# A nanobody interface on a Sphingomonas MoaD/ThiS protein

A tyrosine just past the end of a helix, with a ring to lean against and a hydroxyl for hydrogen bonding, marked this site on a MoaD/ThiS family protein from Sphingomonas. The binder was a 126-residue nanobody. All structures and changes in binding described here came from computation, not experiment.

Target: MKVRFYGRLGEMLGAEIDVDPPAGTDTVLKLREVLVQTYPDASTDLRQRSRACIADTMVSEDHKLLGTETIEFFPPLSGG

Starting nanobody: EVQLVESGGGLVQPGGSLRLSCAASGRTSSITAMAWFRQAPGQEREFVAGITADNIVKLYADSVRGRFTNSRDNSKNTLYLQMNSLRAEDTAVYYCAADTRRLSAGWWRPEAYNYWGQGTLVTVSS

The predicted pose of the binder on its target:
Amino acid sequence: MKVRFYGRLGEMLGAEIDVDPPAGTDTVLKLREVLVQTYPDASTDLRQRSRACIADTMVSEDHKLLGTETIEFFPPLSGG
Amino acid sequence: EVQLVESGGGLVQPGGSLRLSCAASGRTSSITAMAWFRQAPGQEREFVAGITADNIVKLYADSVRGRFTNSRDNSKNTLYLQMNSLRAEDTAVYYCAADTRRLSAGWWRPEAYNYWGQGTLVTVSS
């Protein structure tokens, strides 16, 4: 699946990465934790300072993933 | 210590394909990430593709996205770059790089990697 990052996460991780997550990574929360394990220095930005979006729609942490989506992580709204 | 040896470079026509290999030896269990960089004459070394040691995360430069595929065979400690739809601007010396430290922010930068191969030349010409 494709993962896009904006703001500070984009500066840290790159604007777009491809992720082949382990079996059972079927929610936004689980994907977020896979990314935290990959990038420990970005854990605060990933867990606390990013909002997930799929198909231009903000999604919750329990949103189910098919593994073919493009997911985007945006910084918090309005200057922090 | 980690040693990296690239191979698979050569002459190929535009639109053609080529597969590069990078064999890693030594303390390969300490590798956290590997990458391909390239350098054309008169230019700075440019990031091409990166992959985490567990093969979960891959990063590509925009200029190669959709055409190049990075993969790693952990049983052989070998990094591959499959290059498709090659263009004249892909002509460069391709370098394999590895990092044995904690993966840091900016892992597309040359400074993120502490081991480098000698390079393999890829020429795309009619």

Numbering runs sequentially along each chain, not by an antibody scheme. That tyrosine, target Y39, met V57 from the binder's CDR2 and L103 and W107 from its CDR3. CDR2 also followed the target's E16–V19 strand, while CDR3 covered the E11–L13 helix. Each variant was built on the incumbent, the top-ranked design at the time, and compared with it.

## CDR2 along the target strand

I56M/R102P ranked worse. Binder I56 had made a backbone hydrogen bond with target D20 and rested against P22, while binder R102 lay on target P40. The variant could not be placed reliably. A more flexible methionine or a loop-constraining proline could have been responsible.

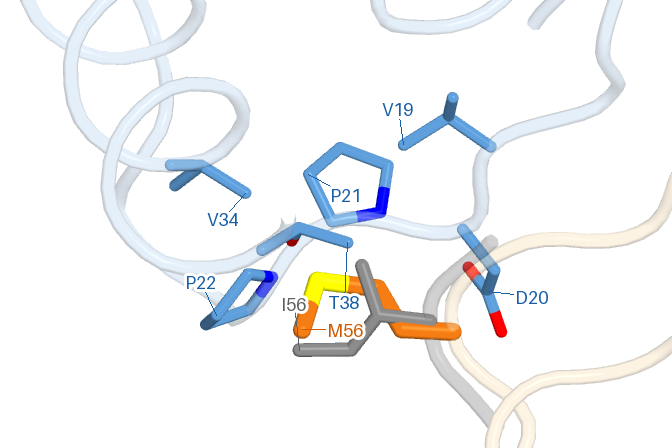
I56M near target D20 and P22, with the old side chain gray, the new one orange and target residues blue. In every panel, a dashed line is a polar contact in that particular model; only those that persist from model to model count as bonds in the text.

V57I/G106Y scored above the incumbent and replaced it. Binder I57 kept valine's contacts with target I17, T38 and Y39. Binder Y106 retained glycine's backbone hydrogen bond to target M12 and added packing against E11 and M12. Nearby, binder W107 gained a hydrogen bond to Y39, while W108 drew back from target M12 and L13. The added aromatic surface plausibly helped, but neither mutation was tested alone.

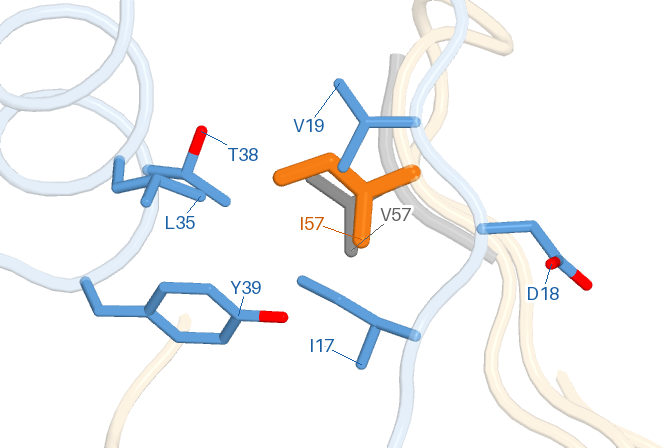
V57I among target I17, T38 and Y39.

With I57N, the modelled interface deteriorated sharply, and no dependable binding geometry emerged. Isoleucine had nestled among target I17, T38 and Y39, a largely nonpolar patch where an amide would probably shed water without finding replacement partners.

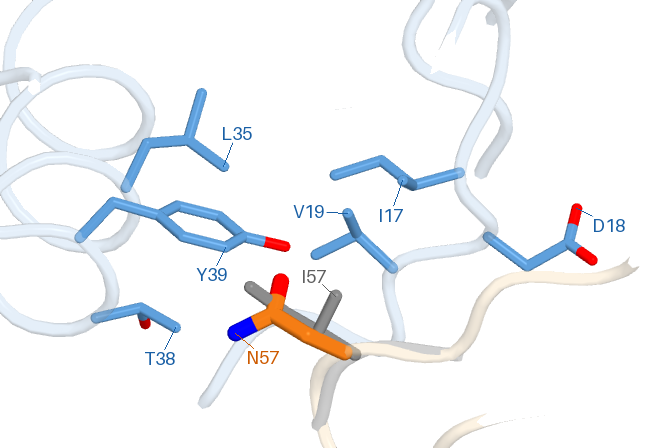
I57N laid onto the earlier design's pose, near target I17, T38 and Y39.

## CDR3 over the E11–L13 helix

A105G left the ranking essentially unchanged and was not kept. Losing the methyl group reduced the binder's packing against target M12 to a graze of M12 and L13, while binder R102 gained a salt bridge to target D41. Either the methyl mattered little or the changes offset each other.

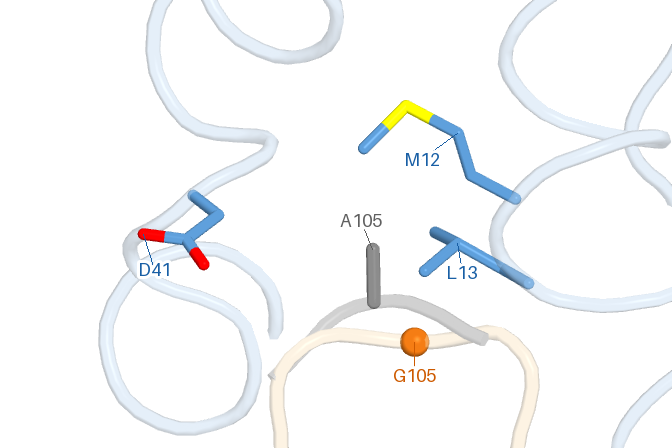
A105G beside target M12, L13 and D41.

The predicted effect of W108Y was positive, making it the incumbent. The binder's tryptophan had only brushed target E11, M12 and G14, whereas tyrosine hydrogen-bonded to the E11 backbone. A smaller ring bearing a hydroxyl apparently suited this edge of the site.

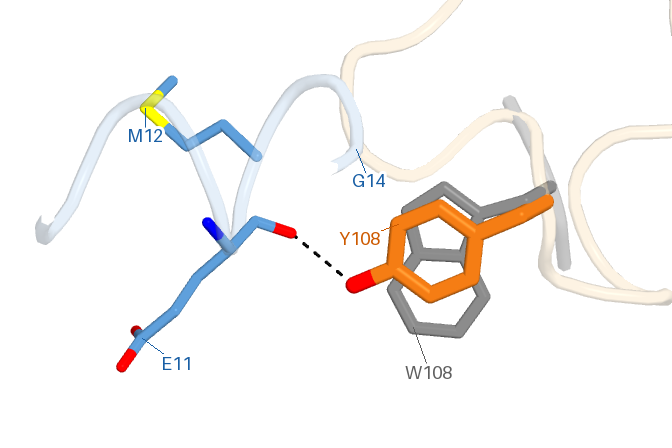
W108Y beside target E11, M12 and G14.

L59A/Y106R scored far below the incumbent. Alanine scarcely reached target I17, which the binder's leucine had covered. Arginine still touched target M12 but lost tyrosine's backbone bond there and its packing against E11, with no salt bridge in return. Binder W107 also lost its hydrogen bonds to target L13 and Y39. Both loops suffered, so blame could not be assigned.

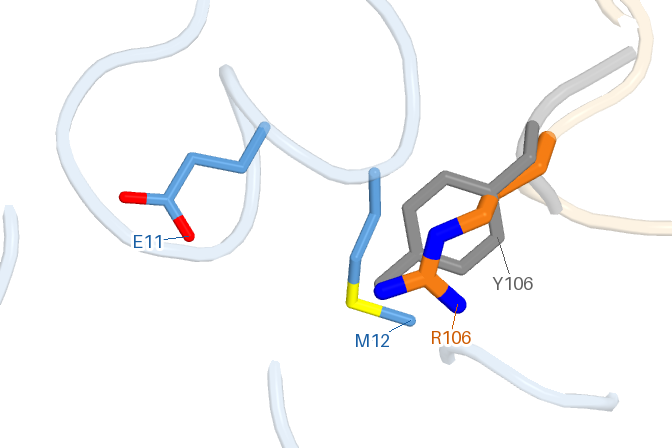
Y106R beside target E11 and M12.

## Around Y39 and the strand edge

I57Y/L103F ranked much worse and yielded no trustworthy pose. Both original binder side chains had touched target Y39, with I57 also meeting I17 and T38. Aromatic replacements may have crowded that shared space.

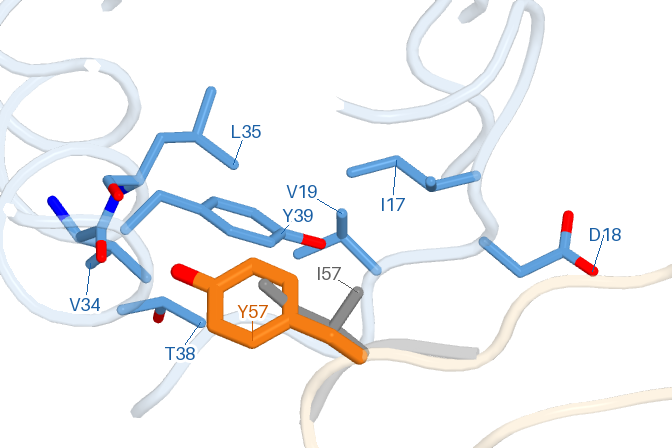
I57Y laid onto the earlier design's pose, near target I17, T38 and Y39.

N55R/R102F was expected to hurt binding substantially. Binder N55 had skimmed target D20, and R102 had rested on P40. Neither replacement held a consistent contact, although arginine can pair with aspartate and aromatic rings often stack on proline.

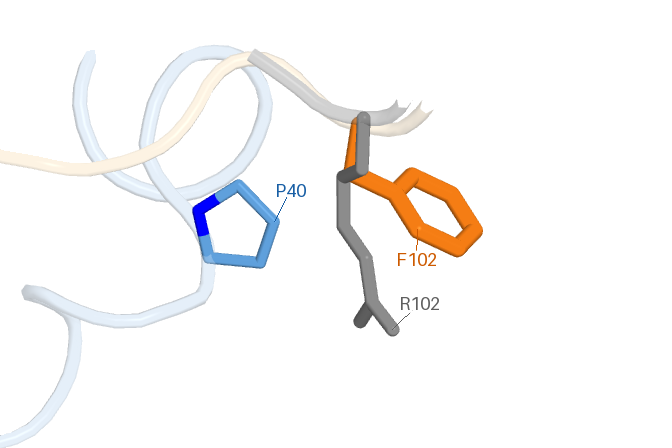
R102F near target P40.

For I56L/W107E, the predicted effect was strongly negative, with the binder's placement unresolved. Binder I56 had met target D20 and P22, and W107 had hydrogen-bonded to the L13 backbone and to Y39, also packing against the latter. Glutamate offers neither a ring nor a side-chain donor, making it the likelier cause, though it was not isolated.

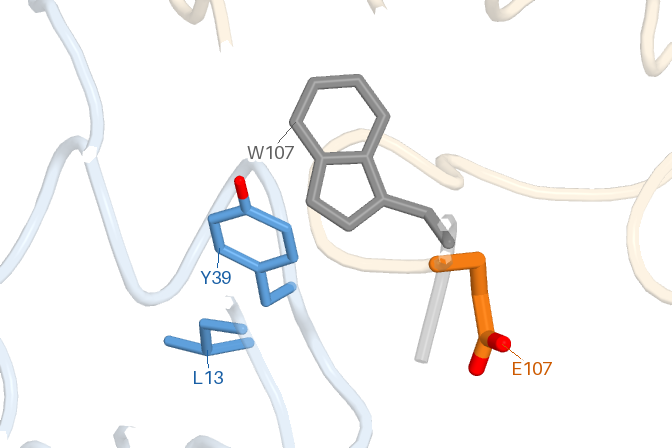
W107E laid onto the earlier design's pose, near target L13 and Y39.

I57E fell far below the incumbent, without a credible pose. Putting a carboxylate where isoleucine had met target I17, T38 and Y39 would probably bury an unpaired charge.

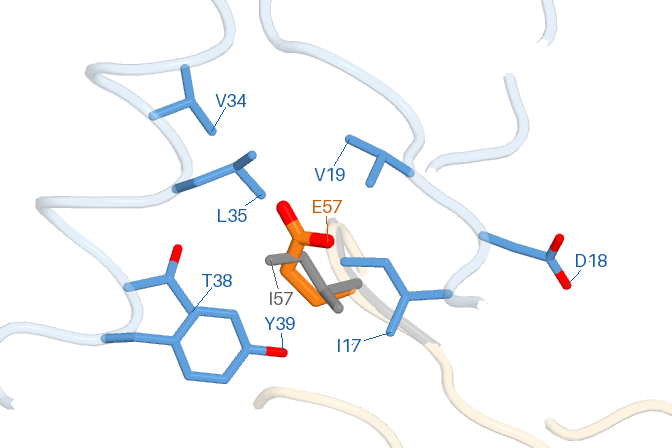
I57E laid onto the earlier design's pose, near target I17, T38 and Y39.

I57D/Y108R also ranked much worse and could not be positioned reliably. It put an acid in the same nonpolar patch and removed the binder tyrosine that bonded to target E11's backbone. The earlier results at 57 suggested that aspartate could suffice to explain this, leaving arginine's effect unknown.

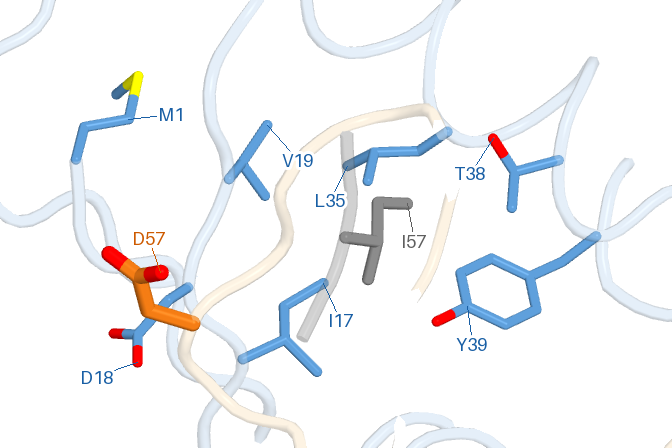
I57D laid onto the earlier design's pose, near target I17, T38 and Y39.

T52V/A105G scored well below the incumbent, with no settled geometry. Binder T52 had only grazed target T38, and A105 had touched M12. Because A105G was neutral in an earlier background, suspicion fell on losing threonine's hydroxyl, though its slight target contact offered no explanation.

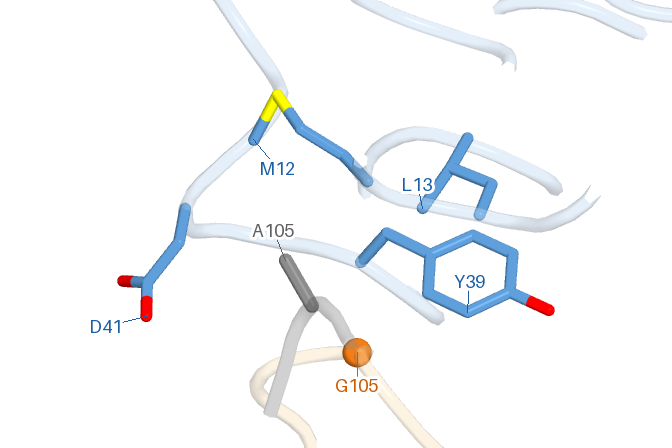
A105G near target M12, L13, Y39 and D41.

The modelled interface deteriorated badly with I56V/Y106N, and its arrangement became uncertain. Both mutations shrank binder side chains that had provided packing, I56 against target P22 and Y106 against E11 and M12. Either loss could have mattered.

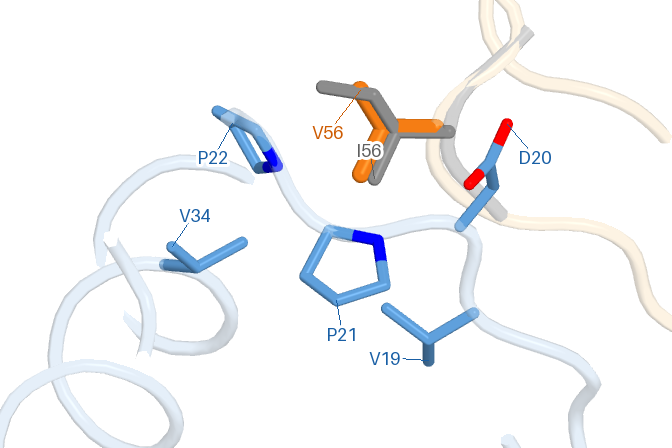
I56V near target D20 and P22.

T52Q/I57S was expected to hurt considerably and produced no reliable complex. Glutamine lengthened a binder residue that had just reached target T38, while serine removed the hydrocarbon covering I17, T38 and Y39. This fitted the pattern for polar residues at 57, without isolating either mutation.

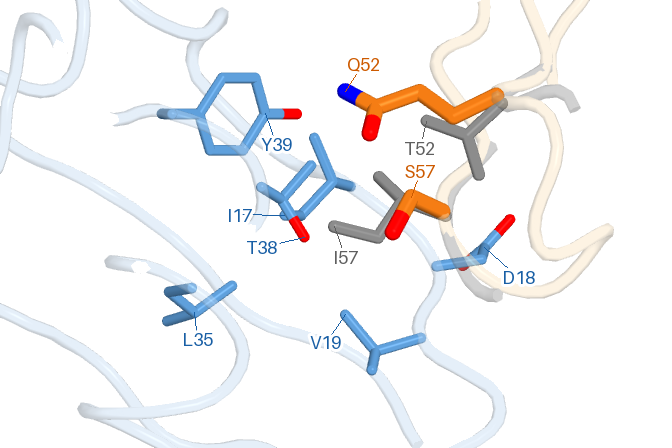
I57S and T52Q laid onto the earlier design's pose, near target I17, T38 and Y39.

## Where CDR2 and CDR3 flank Y39

L103D ranked worse. The binder's leucine had leaned on target Y39, whereas aspartate sat close to target D41, probably causing repulsion. Binder W107 also lost its hydrogen bond to Y39, and a new contact between binder I57 and target V19 did not compensate.

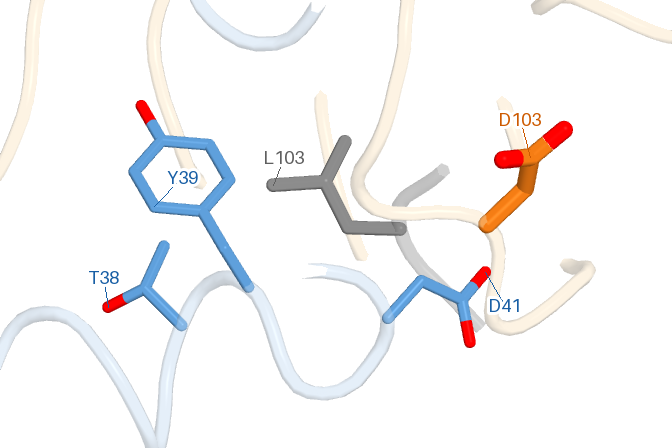
L103D beside target T38, Y39 and D41.

I57V/L103V ranked better and became the incumbent. The binder's restored V57 met target I17 and T38 but no longer Y39, which V103 continued to touch. Binder R102 gained a salt bridge to target D41. Smaller side chains may have let the loops settle more comfortably, but their separate contributions were unknown.

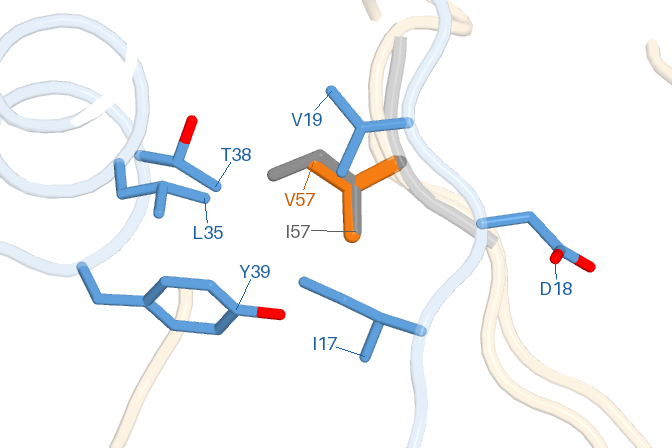
I57V among target I17, T38 and Y39.

I56L/Y106L scored far below this incumbent. Binder L56 preserved the contacts with target D20 and P22. Binder L106 kept the backbone bond and packing with target M12 but lost E11. That loss hinted at the value of tyrosine's broad ring, though it did not clearly account for so large a drop.

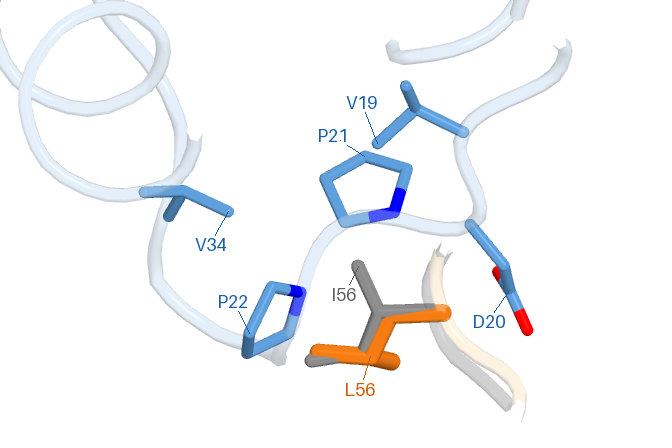
I56L near target D20 and P22.

T52H/I56K had a strongly negative predicted effect. In place of threonine's light touch on target T38, binder H52 packed against Y39 and hydrogen-bonded to it. Binder K56 retained the D20 and P22 contacts, but V57 lost target T38. Histidine may have displaced its neighbour, or lysine may have been a poor fit; the contacts did not settle it.

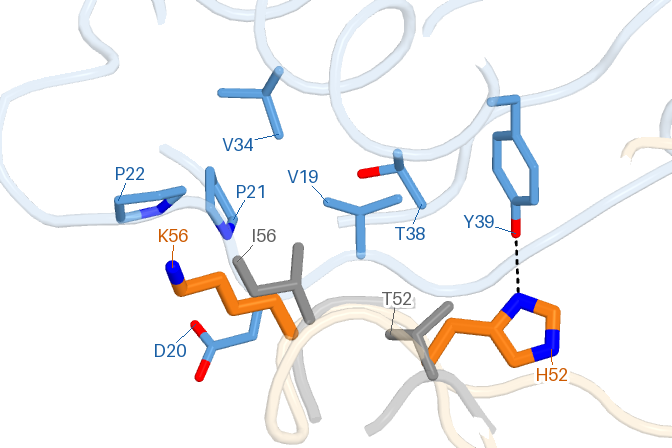
I56K and T52H near target D20, P22, T38 and Y39.

V57Y ranked far worse, leaving no convincing pose. The binder's valine had fitted against target I17 and T38, and this single mutation suggested that the space could not accommodate a tyrosine ring.

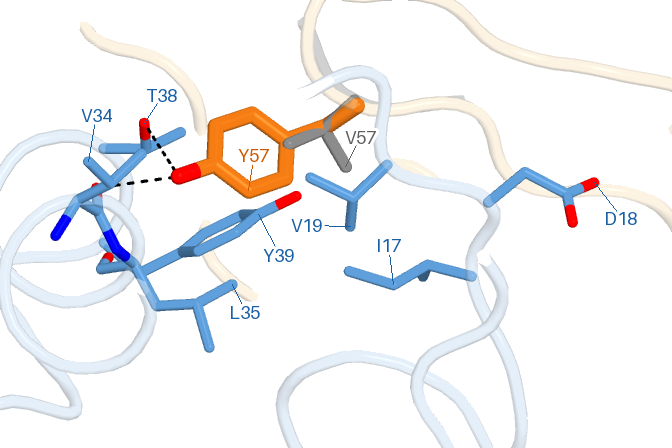
V57Y laid onto the earlier design's pose, near target I17, T38 and Y39.

## The resulting complex

The best design carried L103V/G106Y/W108Y, with position 57 back at its original valine. It ranked far better than the start, and its predicted interface was of moderate confidence.

Final nanobody: EVQLVESGGGLVQPGGSLRLSCAASGRTSSITAMAWFRQAPGQEREFVAGITADNIVKLYADSVRGRFTNSRDNSKNTLYLQMNSLRAEDTAVYYCAADTRRVSAYWYRPEAYNYWGQGTLVTVSS

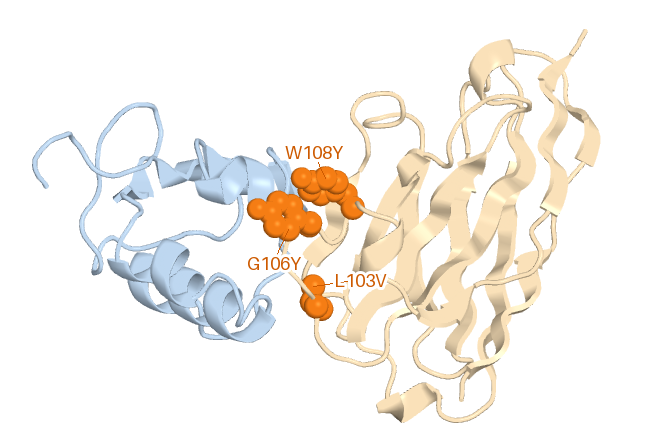
The whole final complex, with the target pale blue, the binder pale orange and side chains differing from the start as orange spheres.

## What this target wants

The predictions favored a small, branched, nonpolar side chain at binder position 57, valine or isoleucine, against target I17 and T38. Asparagine, glutamate and tyrosine each ranked far worse there. Around it, binder I56 and K58 made backbone bonds to target D20 and D18, L59 covered I17, and framework R65 formed a salt bridge with E16. Every variant altering binder T52 or I56 ranked lower, although always with a second mutation present.

In CDR3, the predictions favored aromatics along the target helix: Y106 over E11 and M12, W107 bridging L13 and Y39, and Y108 bonding to the E11 backbone. Of these, only Y108 was supported by a single mutation, while neighbouring A105 tolerated glycine when changed alone. Near target Y39 and D41, the favored arrangement was a compact nonpolar residue at binder 103, with R102 supplying positive charge. The main things to avoid were polarity or aromatic bulk at 57, an acid at 103 and, more tentatively, removing the rings at 106 and 107.